Tuning an antibody against a PTS transporter subunit

The target is the PTS lactose/cellobiose transporter subunit IIA from Vagococcus: MINQDEQSEERAIMLIVHGGYARSLALQAIEAAKEGKYTVAAQLQMEATEELNKANRFQKEVINDNLVAREEGRSVSLMDIHAQDHYMNALTIIDLADNFIELFKMKRGG

The starting binder is an antibody Fv, with heavy and light variable domains: VH: EVQLQQSGPDLVKPGASVKISCKTSGYTSTDYKLHWVKQSHGKSLEWIGGIRVGFGLASYNQKFKDKATMTVDKSSSTGYMELRSLTSEDSAVYYCTRVEPSDDDYSLIIYWGQGTLVTVSS VL: DIQMTQTTSSLSASLGDRVTITCSASQGVDYAVNWYQQKPDGTVKLLIYYALFLESGVPSRFSGSGSGTDYSLTISNLEPEDIATYYCQQAFHSPITFGGGTKLEIK

Co-folded model of the target and the binder:
Amino acid sequence: MINQDEQSEERAIMLIVHGGYARSLALQAIEAAKEGKYTVAAQLQMEATEELNKANRFQKEVINDNLVAREEGRSVSLMDIHAQDHYMNALTIIDLADNFIELFKMKRGG
Amino acid sequence: EVQLQQSGPDLVKPGASVKISCKTSGYTSTDYKLHWVKQSHGKSLEWIGGIRVGFGLASYNQKFKDKATMTVDKSSSTGYMELRSLTSEDSAVYYCTRVEPSDDDYSLIIYWGQGTLVTVSS
Amino acid sequence: DIQMTQTTSSLSASLGDRVTITCSASQGVDYAVNWYQQKPDGTVKLLIYYALFLESGVPSRFSGSGSGTDYSLTISNLEPEDIATYYCQQAFHSPITFGGGTKLEIK
Repeated sequence: MINQDEQSEERAIMLIVHGGYARSLALQAIEAAKEGKYTVAAQLQMEATEELNKANRFQKEVINDNLVAREEGRSVSLMDIHAQDHYMNALTIIDLADNFIELFKMKRGG
Repeated sequence: EVQLQQSGPDLVKPGASVKISCKTSGYTSTDYKLHWVKQSHGKSLEWIGGIRVGFGLASYNQKFKDKATMTVDKSSSTGYMELRSLTSEDSAVYYCTRVEPSDDDYSLIIYWGQGTLVTVSS
Repeated sequence: DIQMTQTTSSLSASLGDRVTITCSASQGVDYAVNWYQQKPDGTVKLLIYYALFLESGVPSRFSGSGSGTDYSLTISNLEPEDIATYYCQQAFHSPITFGGGTKLEIK
């Protein structure tokens, strides 16, 4: 409705989409490693990291805007909370995926 | 001004193979995704797979992993998809699409080729 | 696989009408929905990305809406060049999947 509210919604959606895709790529990297396809897993993790970097910009803007909103007496958006959840899930899965890939390499004698 | 030019229509016999090309002109990036999509007569669009040119890694829809092989030639900005062991069910229009990184992080840029008709004669 | 369903396969409308085309996903896709226009000659282009954003060069009469599993494409003032088939597509989870399409005709 207001241009600031529309821009905030657009930013949250970008965070949701890029964060969600990053998480999906990291999960696929783990699946590739389970099948012994470690080059594929590494490539998927690189792509997941690149996608998370796109989301990182939007995540910083969400945090900063909500700090300003609280000083101005505005409430925190549930959409921004949902968006932040996508970012943190992606970050966590990417970090863990490296460890899962290493574990599968060790299990196969690598 | 970015254009994807696909190779022309092919009439092929059952059991044969066909290789479809997709050449990009006016491109602005060397790191992109190229996807292939099938549209059978009277049916919806089906994603065949995609290849990340910067990494050179292909990802296939499981339905097509034994049918299609995607490759790229970076030096000519041309992607290829080979369809093997053709049957009448492979008769369709095949599209290539190119997903570009945007200069800003708010945009999604997707280009489509004009489509390539493949007809498998009985 | 995520199924994308466009229950209306064909739609007729008059010039100037407001037209809404719907798309339902078999599970939540969190705005990762794109809308494409396929002209009768086979030419395909992106209209709306990530459910809500208008692609550059696309007329402002096109808009997208929705969340979760339910998404819509709206044409606010139907023009003759809008004769086409419209597809939704999810980009949430591999494999990428498309709706069955909605063919729009002018009365």

The site is largely helical. The light chain covers a hydrophobic patch around target I13, M14, I16 and V17 and reaches H82 and H86, while the heavy chain meets target Y21, Q43 and the acidic E47 and E50. Numbering is sequential along each chain. All structures and effects on binding come from a predictive model, and none is measured.

What happens when heavy-chain R52->K, in CDR-H2, joins light-chain Y49->K, in the framework? The variant ranks far lower. The arginine forms salt bridges with target E47 and E50, and the tyrosine grazes target M14. With both lysines, the model cannot place the antibody reliably, so neither substitution can be singled out.

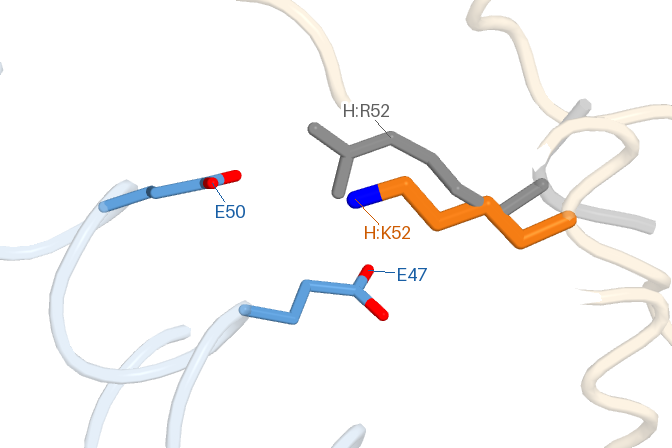
Heavy-chain R52->K is shown with target E47 and E50, with the old side chain gray, the new one orange and target residues blue. In every panel, a dashed line is a polar contact in that particular model; only those that persist from model to model count as bonds in the text.

How about heavy-chain F55->N in CDR-H2 with light-chain F53->R in CDR-L2? This pair ranks far worse. Heavy-chain F55 rests on target Q43 and M46, and light-chain F53 on target E10, I13 and M14. The polar replacements yield no dependable pose, perhaps because one or both surfaces need a nonpolar cover.

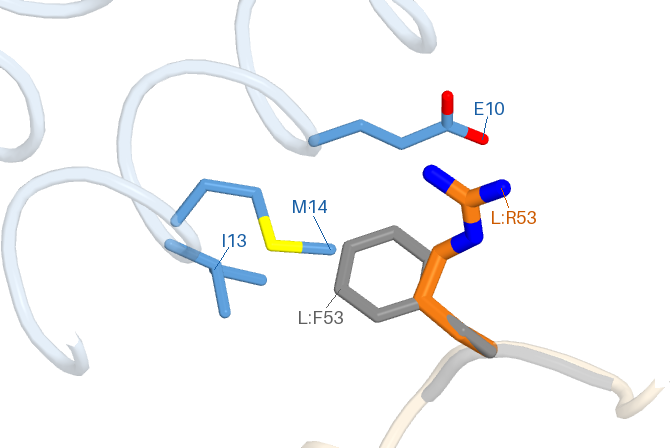
Light-chain F53->R is laid onto the parent's pose beside target E10, I13 and M14.

Does heavy-chain D31->M, in CDR-H1, help? By the model, it is far less likely to bind. The aspartate lies near target E50, so removing a like charge looks attractive, yet the methionine variant has no convincing placement. The contacts do not explain this.

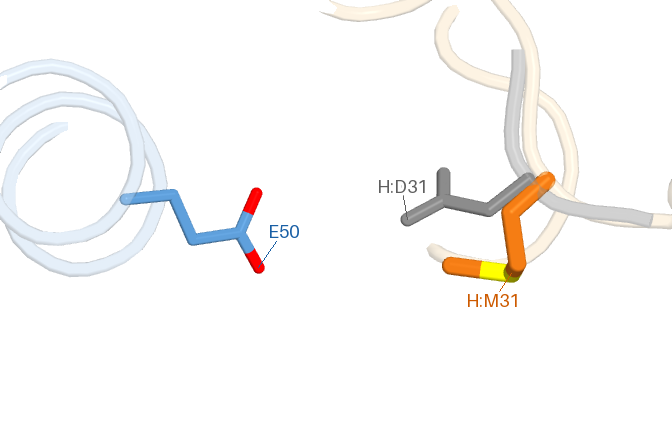
Heavy-chain D31->M is laid onto the parent's pose beside target E50.

What does light-chain L52->I do in CDR-L2? It ranks higher and becomes the parent sequence. Leucine lies against target I13, whereas isoleucine also reaches E10. Branching closer to the backbone may fit this helix face better with the same hydrophobic character.

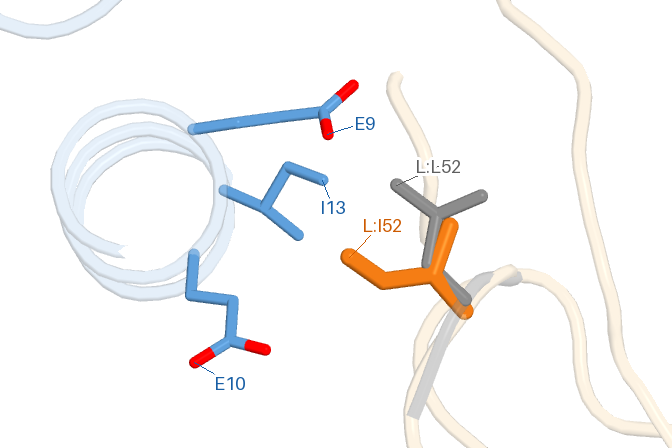
Light-chain L52->I is shown with target E9, E10 and I13.

How does light-chain I96->W, in CDR-L3, fare? It ranks about the same, and the parent sequence stays. Isoleucine has no lasting target contact, and tryptophan only brushes target Y21. Heavy-chain R52 also loses its salt bridge to target E47, with no evident net cost.

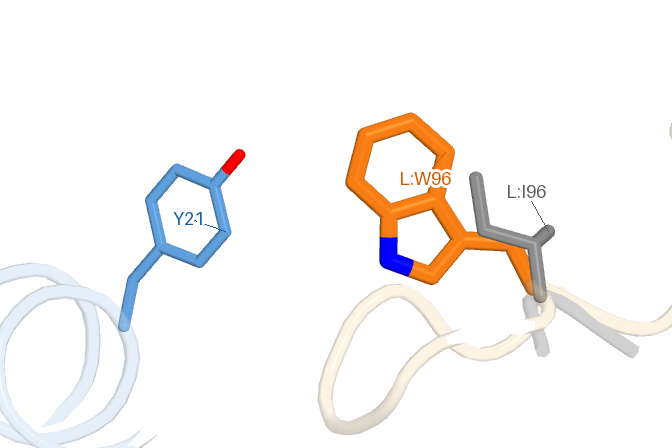
Light-chain I96->W is shown with target Y21.

And light-chain F92->W, in the same loop? The ranking hardly moves, so the substitution is not kept. Phenylalanine skims target S24, while tryptophan settles against target I16, G20 and H86. Added contact need not improve predicted binding.

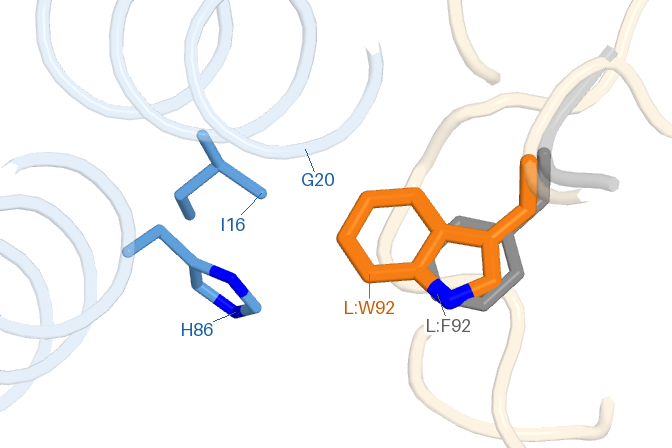
Light-chain F92->W is shown with target I16, G20 and H86.

What follows from light-chain D30->Y, in CDR-L1? It ranks level with the parent sequence and is set aside. Aspartate touches target I16 and hydrogen-bonds to H82 and H86. Tyrosine instead leans on H86, and heavy-chain Y106 gains contact with target E10. The new packing may offset the lost bonds.

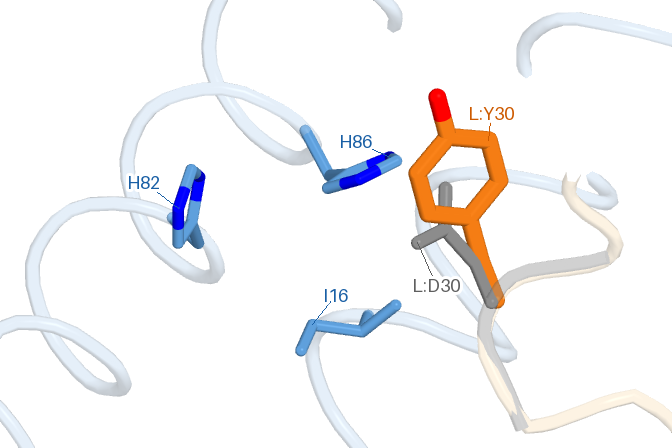
Light-chain D30->Y is shown with target I16, H82 and H86.

Does heavy-chain R52->Q change things? It ranks about the same and is not adopted. Salt bridges to target E47 and E50 give way to a faint touch on E47. A positive charge therefore seems dispensable here, which casts some suspicion on light-chain Y49->K in the earlier pair, although neither lysine is tested alone.

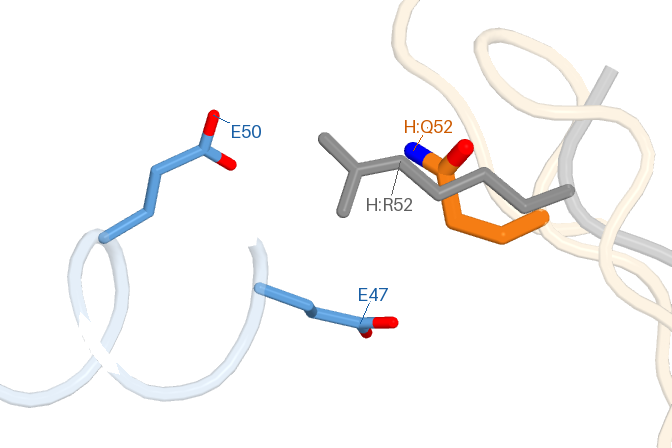
Heavy-chain R52->Q is shown with target E47 and E50.

What about light-chain Y50->A, in CDR-L2? The variant ranks far lower. Tyrosine covers target M14 and V17, but alanine scarcely reaches I13 and V17, and heavy-chain Y106 also loses target M14. The hydrophobic patch appears to need a large side chain here.

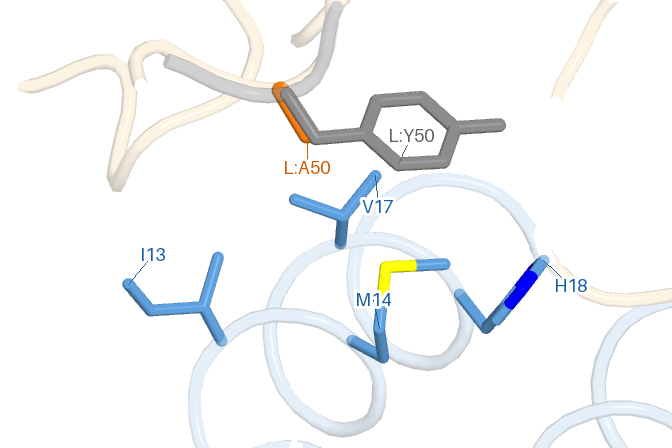
Light-chain Y50->A is shown with target I13, M14, V17 and H18.

Where does heavy-chain D104->E, in CDR-H3, land? It ranks alongside the parent sequence, which is retained. Aspartate has no consistent partner, while the glutamate variant makes a backbone hydrogen bond with target R57. Such a bond may do little more than replace one to water.

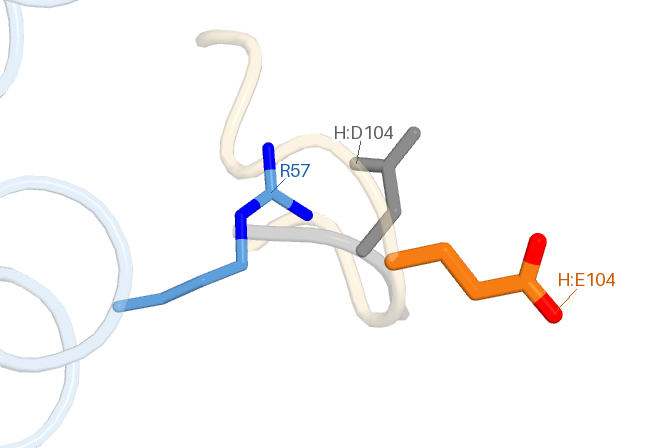
Heavy-chain D104->E is shown with target R57.

What comes of combining heavy-chain F55->D and L57->M in CDR-H2? They rank far worse. In the parent sequence, F55 sits against target Q43 and M46, and L57 lightly meets target V40, Q43 and L44. The variant has no reliable pose. A polar residue at heavy-chain position 55 again accompanies a large drop, though again with another substitution present.

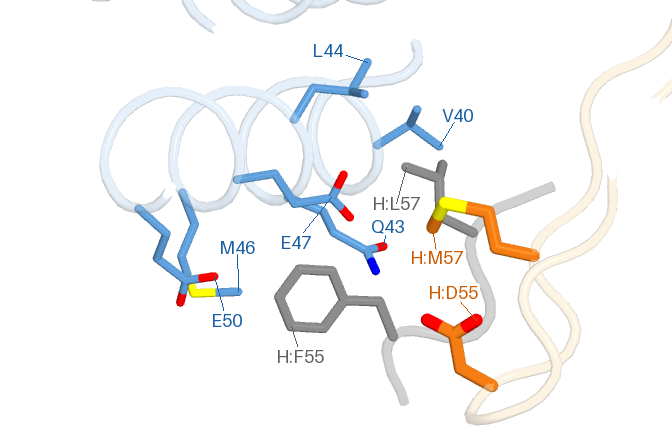
Heavy-chain L57->M and F55->D are shown with target V40, Q43, L44, M46, E47 and E50.

Does light-chain A32->V, in CDR-L1, make a difference? By the model, it is more likely to bind, and it is carried forward. Alanine just reaches target V17, while valine has no persistent target contact, so the contacts offer no explanation. Valine might support the neighbouring loops, but that is conjecture.

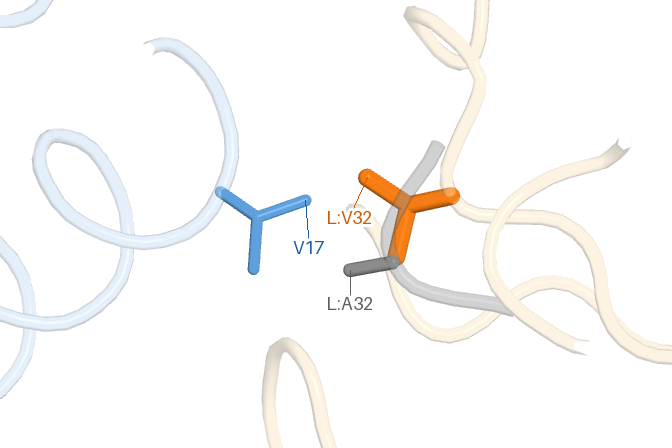
Light-chain A32->V is shown with target V17.

How does heavy-chain P101->T perform in CDR-H3? Its rank is essentially unchanged, and proline stays. Both residues lie against target Y21. Heavy-chain S102 gains a backbone hydrogen bond with Y21 and a hydrogen bond to target E47, without a predicted benefit.

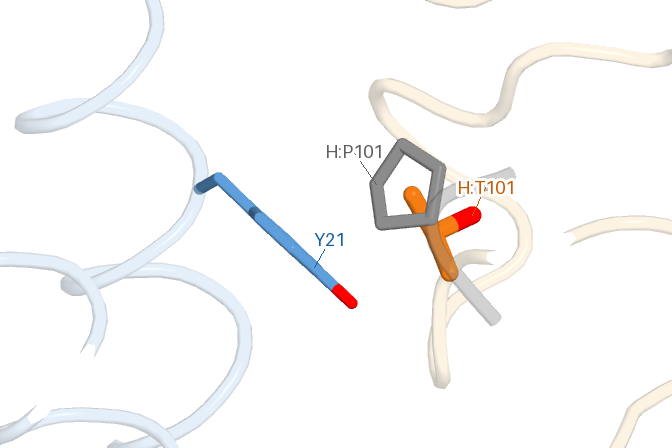
Heavy-chain P101->T is shown with target Y21.

What happens with light-chain D30->I? It ranks lower. Isoleucine keeps the contact with target I16 and adds G20, but gives up the hydrogen bonds to H82 and H86. Heavy-chain Y106 meanwhile gains one to target E61. Since tyrosine is tolerated at this position while still touching H86, some engagement of the histidines may matter more than the hydrogen bonds themselves.

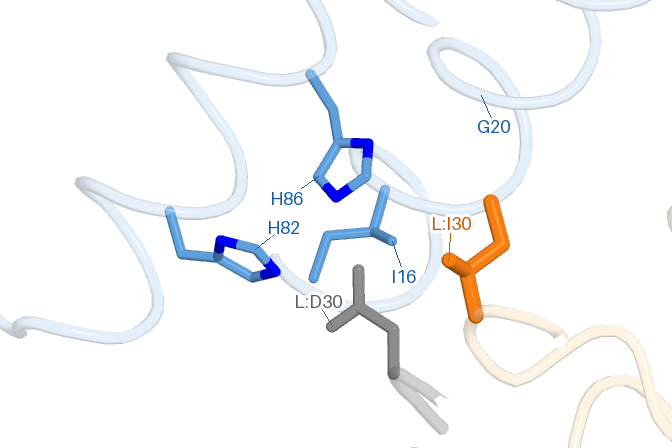
Light-chain D30->I is shown with target I16, G20, H82 and H86.

What is the effect of heavy-chain D103->S, in CDR-H3? The variant ranks about the same, leaving the parent sequence in place. Serine preserves the packing against target Y21 and drops the hydrogen bond to Q28, which suggests that bond contributes little.

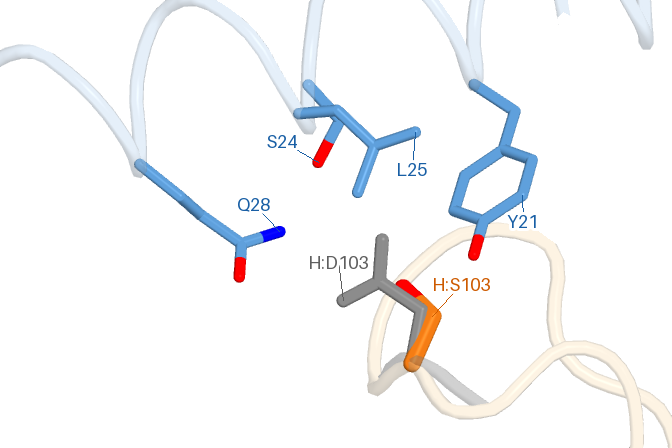
Heavy-chain D103->S is shown with target Y21, S24, L25 and Q28.

And heavy-chain P101->Y? It ranks neither clearly higher nor lower and is not kept. Tyrosine meets target Y21 as proline does, and heavy-chain S102 gains hydrogen bonding to Y21, partly through the backbone. Quite different side chains seem able to supply this packing.

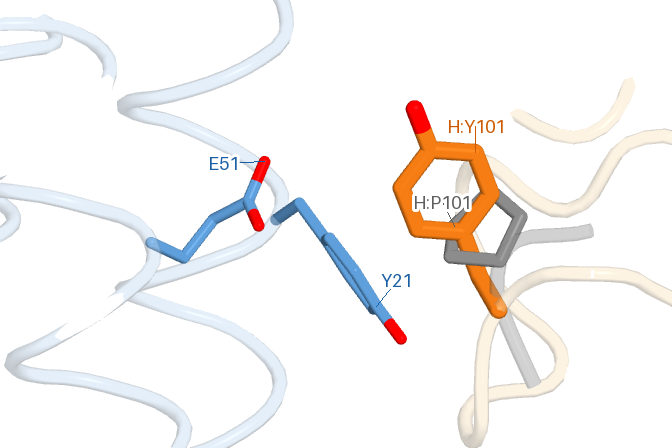
Heavy-chain P101->Y is shown with target Y21 and E51.

What if heavy-chain F55->I accompanies heavy-chain D103->S? The pair ranks better, and both enter the parent sequence. Phenylalanine's packing against target Q43 becomes a light touch by isoleucine on V40 and Q43. Serine again keeps target Y21 and loses Q28, while heavy-chain D105 gains a hydrogen bond to target S24. Because D103->S alone is neutral on the same parent, the gain probably involves F55->I, by itself or together with the serine. A smaller hydrophobic residue may let the heavy chain settle differently.

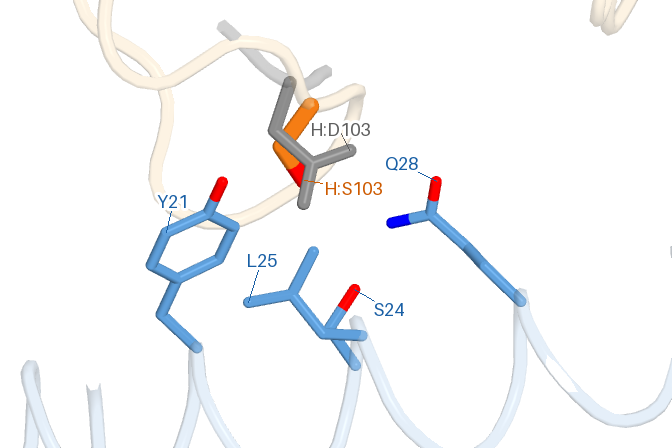
Heavy-chain D103->S is shown with target Y21, S24, L25 and Q28.

How do heavy-chain R52->Y and Y106->L, in CDR-H2 and CDR-H3, fare together? They rank far lower. The salt bridge from position 52 to target E47 becomes a hydrogen bond. Y106, which in this parent lies across target V17, G20 and Y21, gives way to a leucine against target F58, and the antibody shifts. Heavy-chain P101 and S103 leave target Y21, and heavy-chain D105 trades its bond to target S24 for contact with K54. Heavy-chain I55 and light-chain D30 gain packing on target Q43 and I16, respectively. Losing the cluster around Y21 is a plausible cause, but the substitutions cannot be separated.

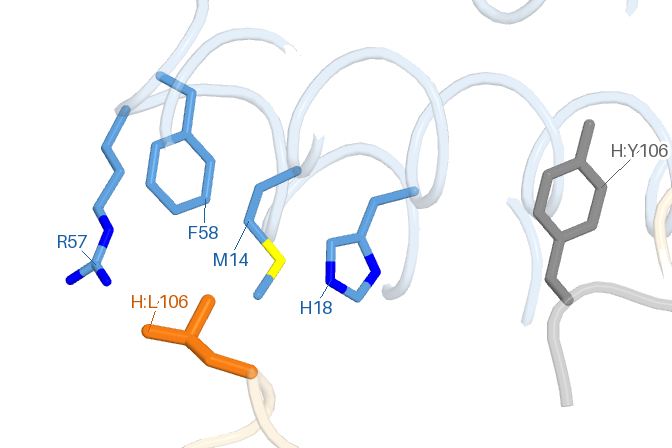
Heavy-chain Y106->L is shown with target M14, H18, R57 and F58, with the old binder laid onto the new pose.

The best design carries light-chain L52->I and A32->V with heavy-chain F55->I and D103->S. It ranks far higher than the start, and its interface is predicted with confidence.

Its sequence is: VH: EVQLQQSGPDLVKPGASVKISCKTSGYTSTDYKLHWVKQSHGKSLEWIGGIRVGIGLASYNQKFKDKATMTVDKSSSTGYMELRSLTSEDSAVYYCTRVEPSSDDYSLIIYWGQGTLVTVSS VL: DIQMTQTTSSLSASLGDRVTITCSASQGVDYVVNWYQQKPDGTVKLLIYYAIFLESGVPSRFSGSGSGTDYSLTISNLEPEDIATYYCQQAFHSPITFGGGTKLEIK

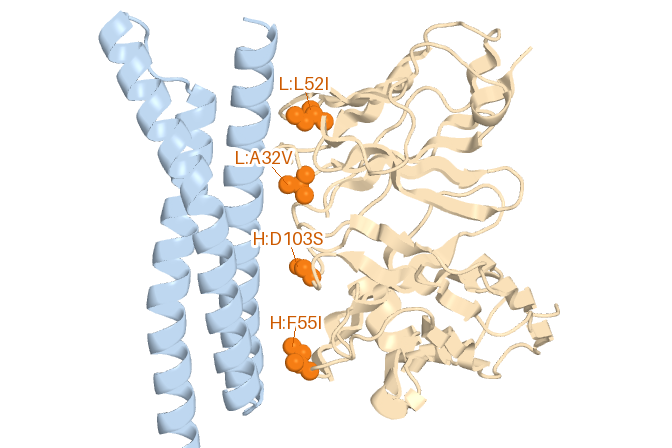
The final complex is shown with the target pale blue, the binder pale orange and the side chains that differ from the start as orange spheres.

The predictions favor a binder that covers target I13, M14, I16 and V17 with aromatic and branched side chains, here light-chain Y31, Y50, I52 and F53. They also prefer valine to alanine at light-chain position 32, and a residue at light-chain position 30 that engages target H82 or H86. In the favored pose, heavy-chain Y106 spans target V17, G20 and Y21, heavy-chain P101 and S103 also meet Y21, and heavy-chain D105 bonds to target S24. Heavy-chain position 55 does best as isoleucine, in company with S103, while position 101 accepts varied side chains and position 52 accepts glutamine.

The predictions argue against alanine at light-chain position 50, isoleucine at light-chain position 30 and methionine at heavy-chain position 31. Less certainly, since the evidence comes from pairs, they discourage polar replacements at heavy-chain position 55 or light-chain positions 49 and 53, and the loss of heavy-chain Y106. Extra hydrogen bonds alone bring little predicted gain, so preserving the hydrophobic cover comes first.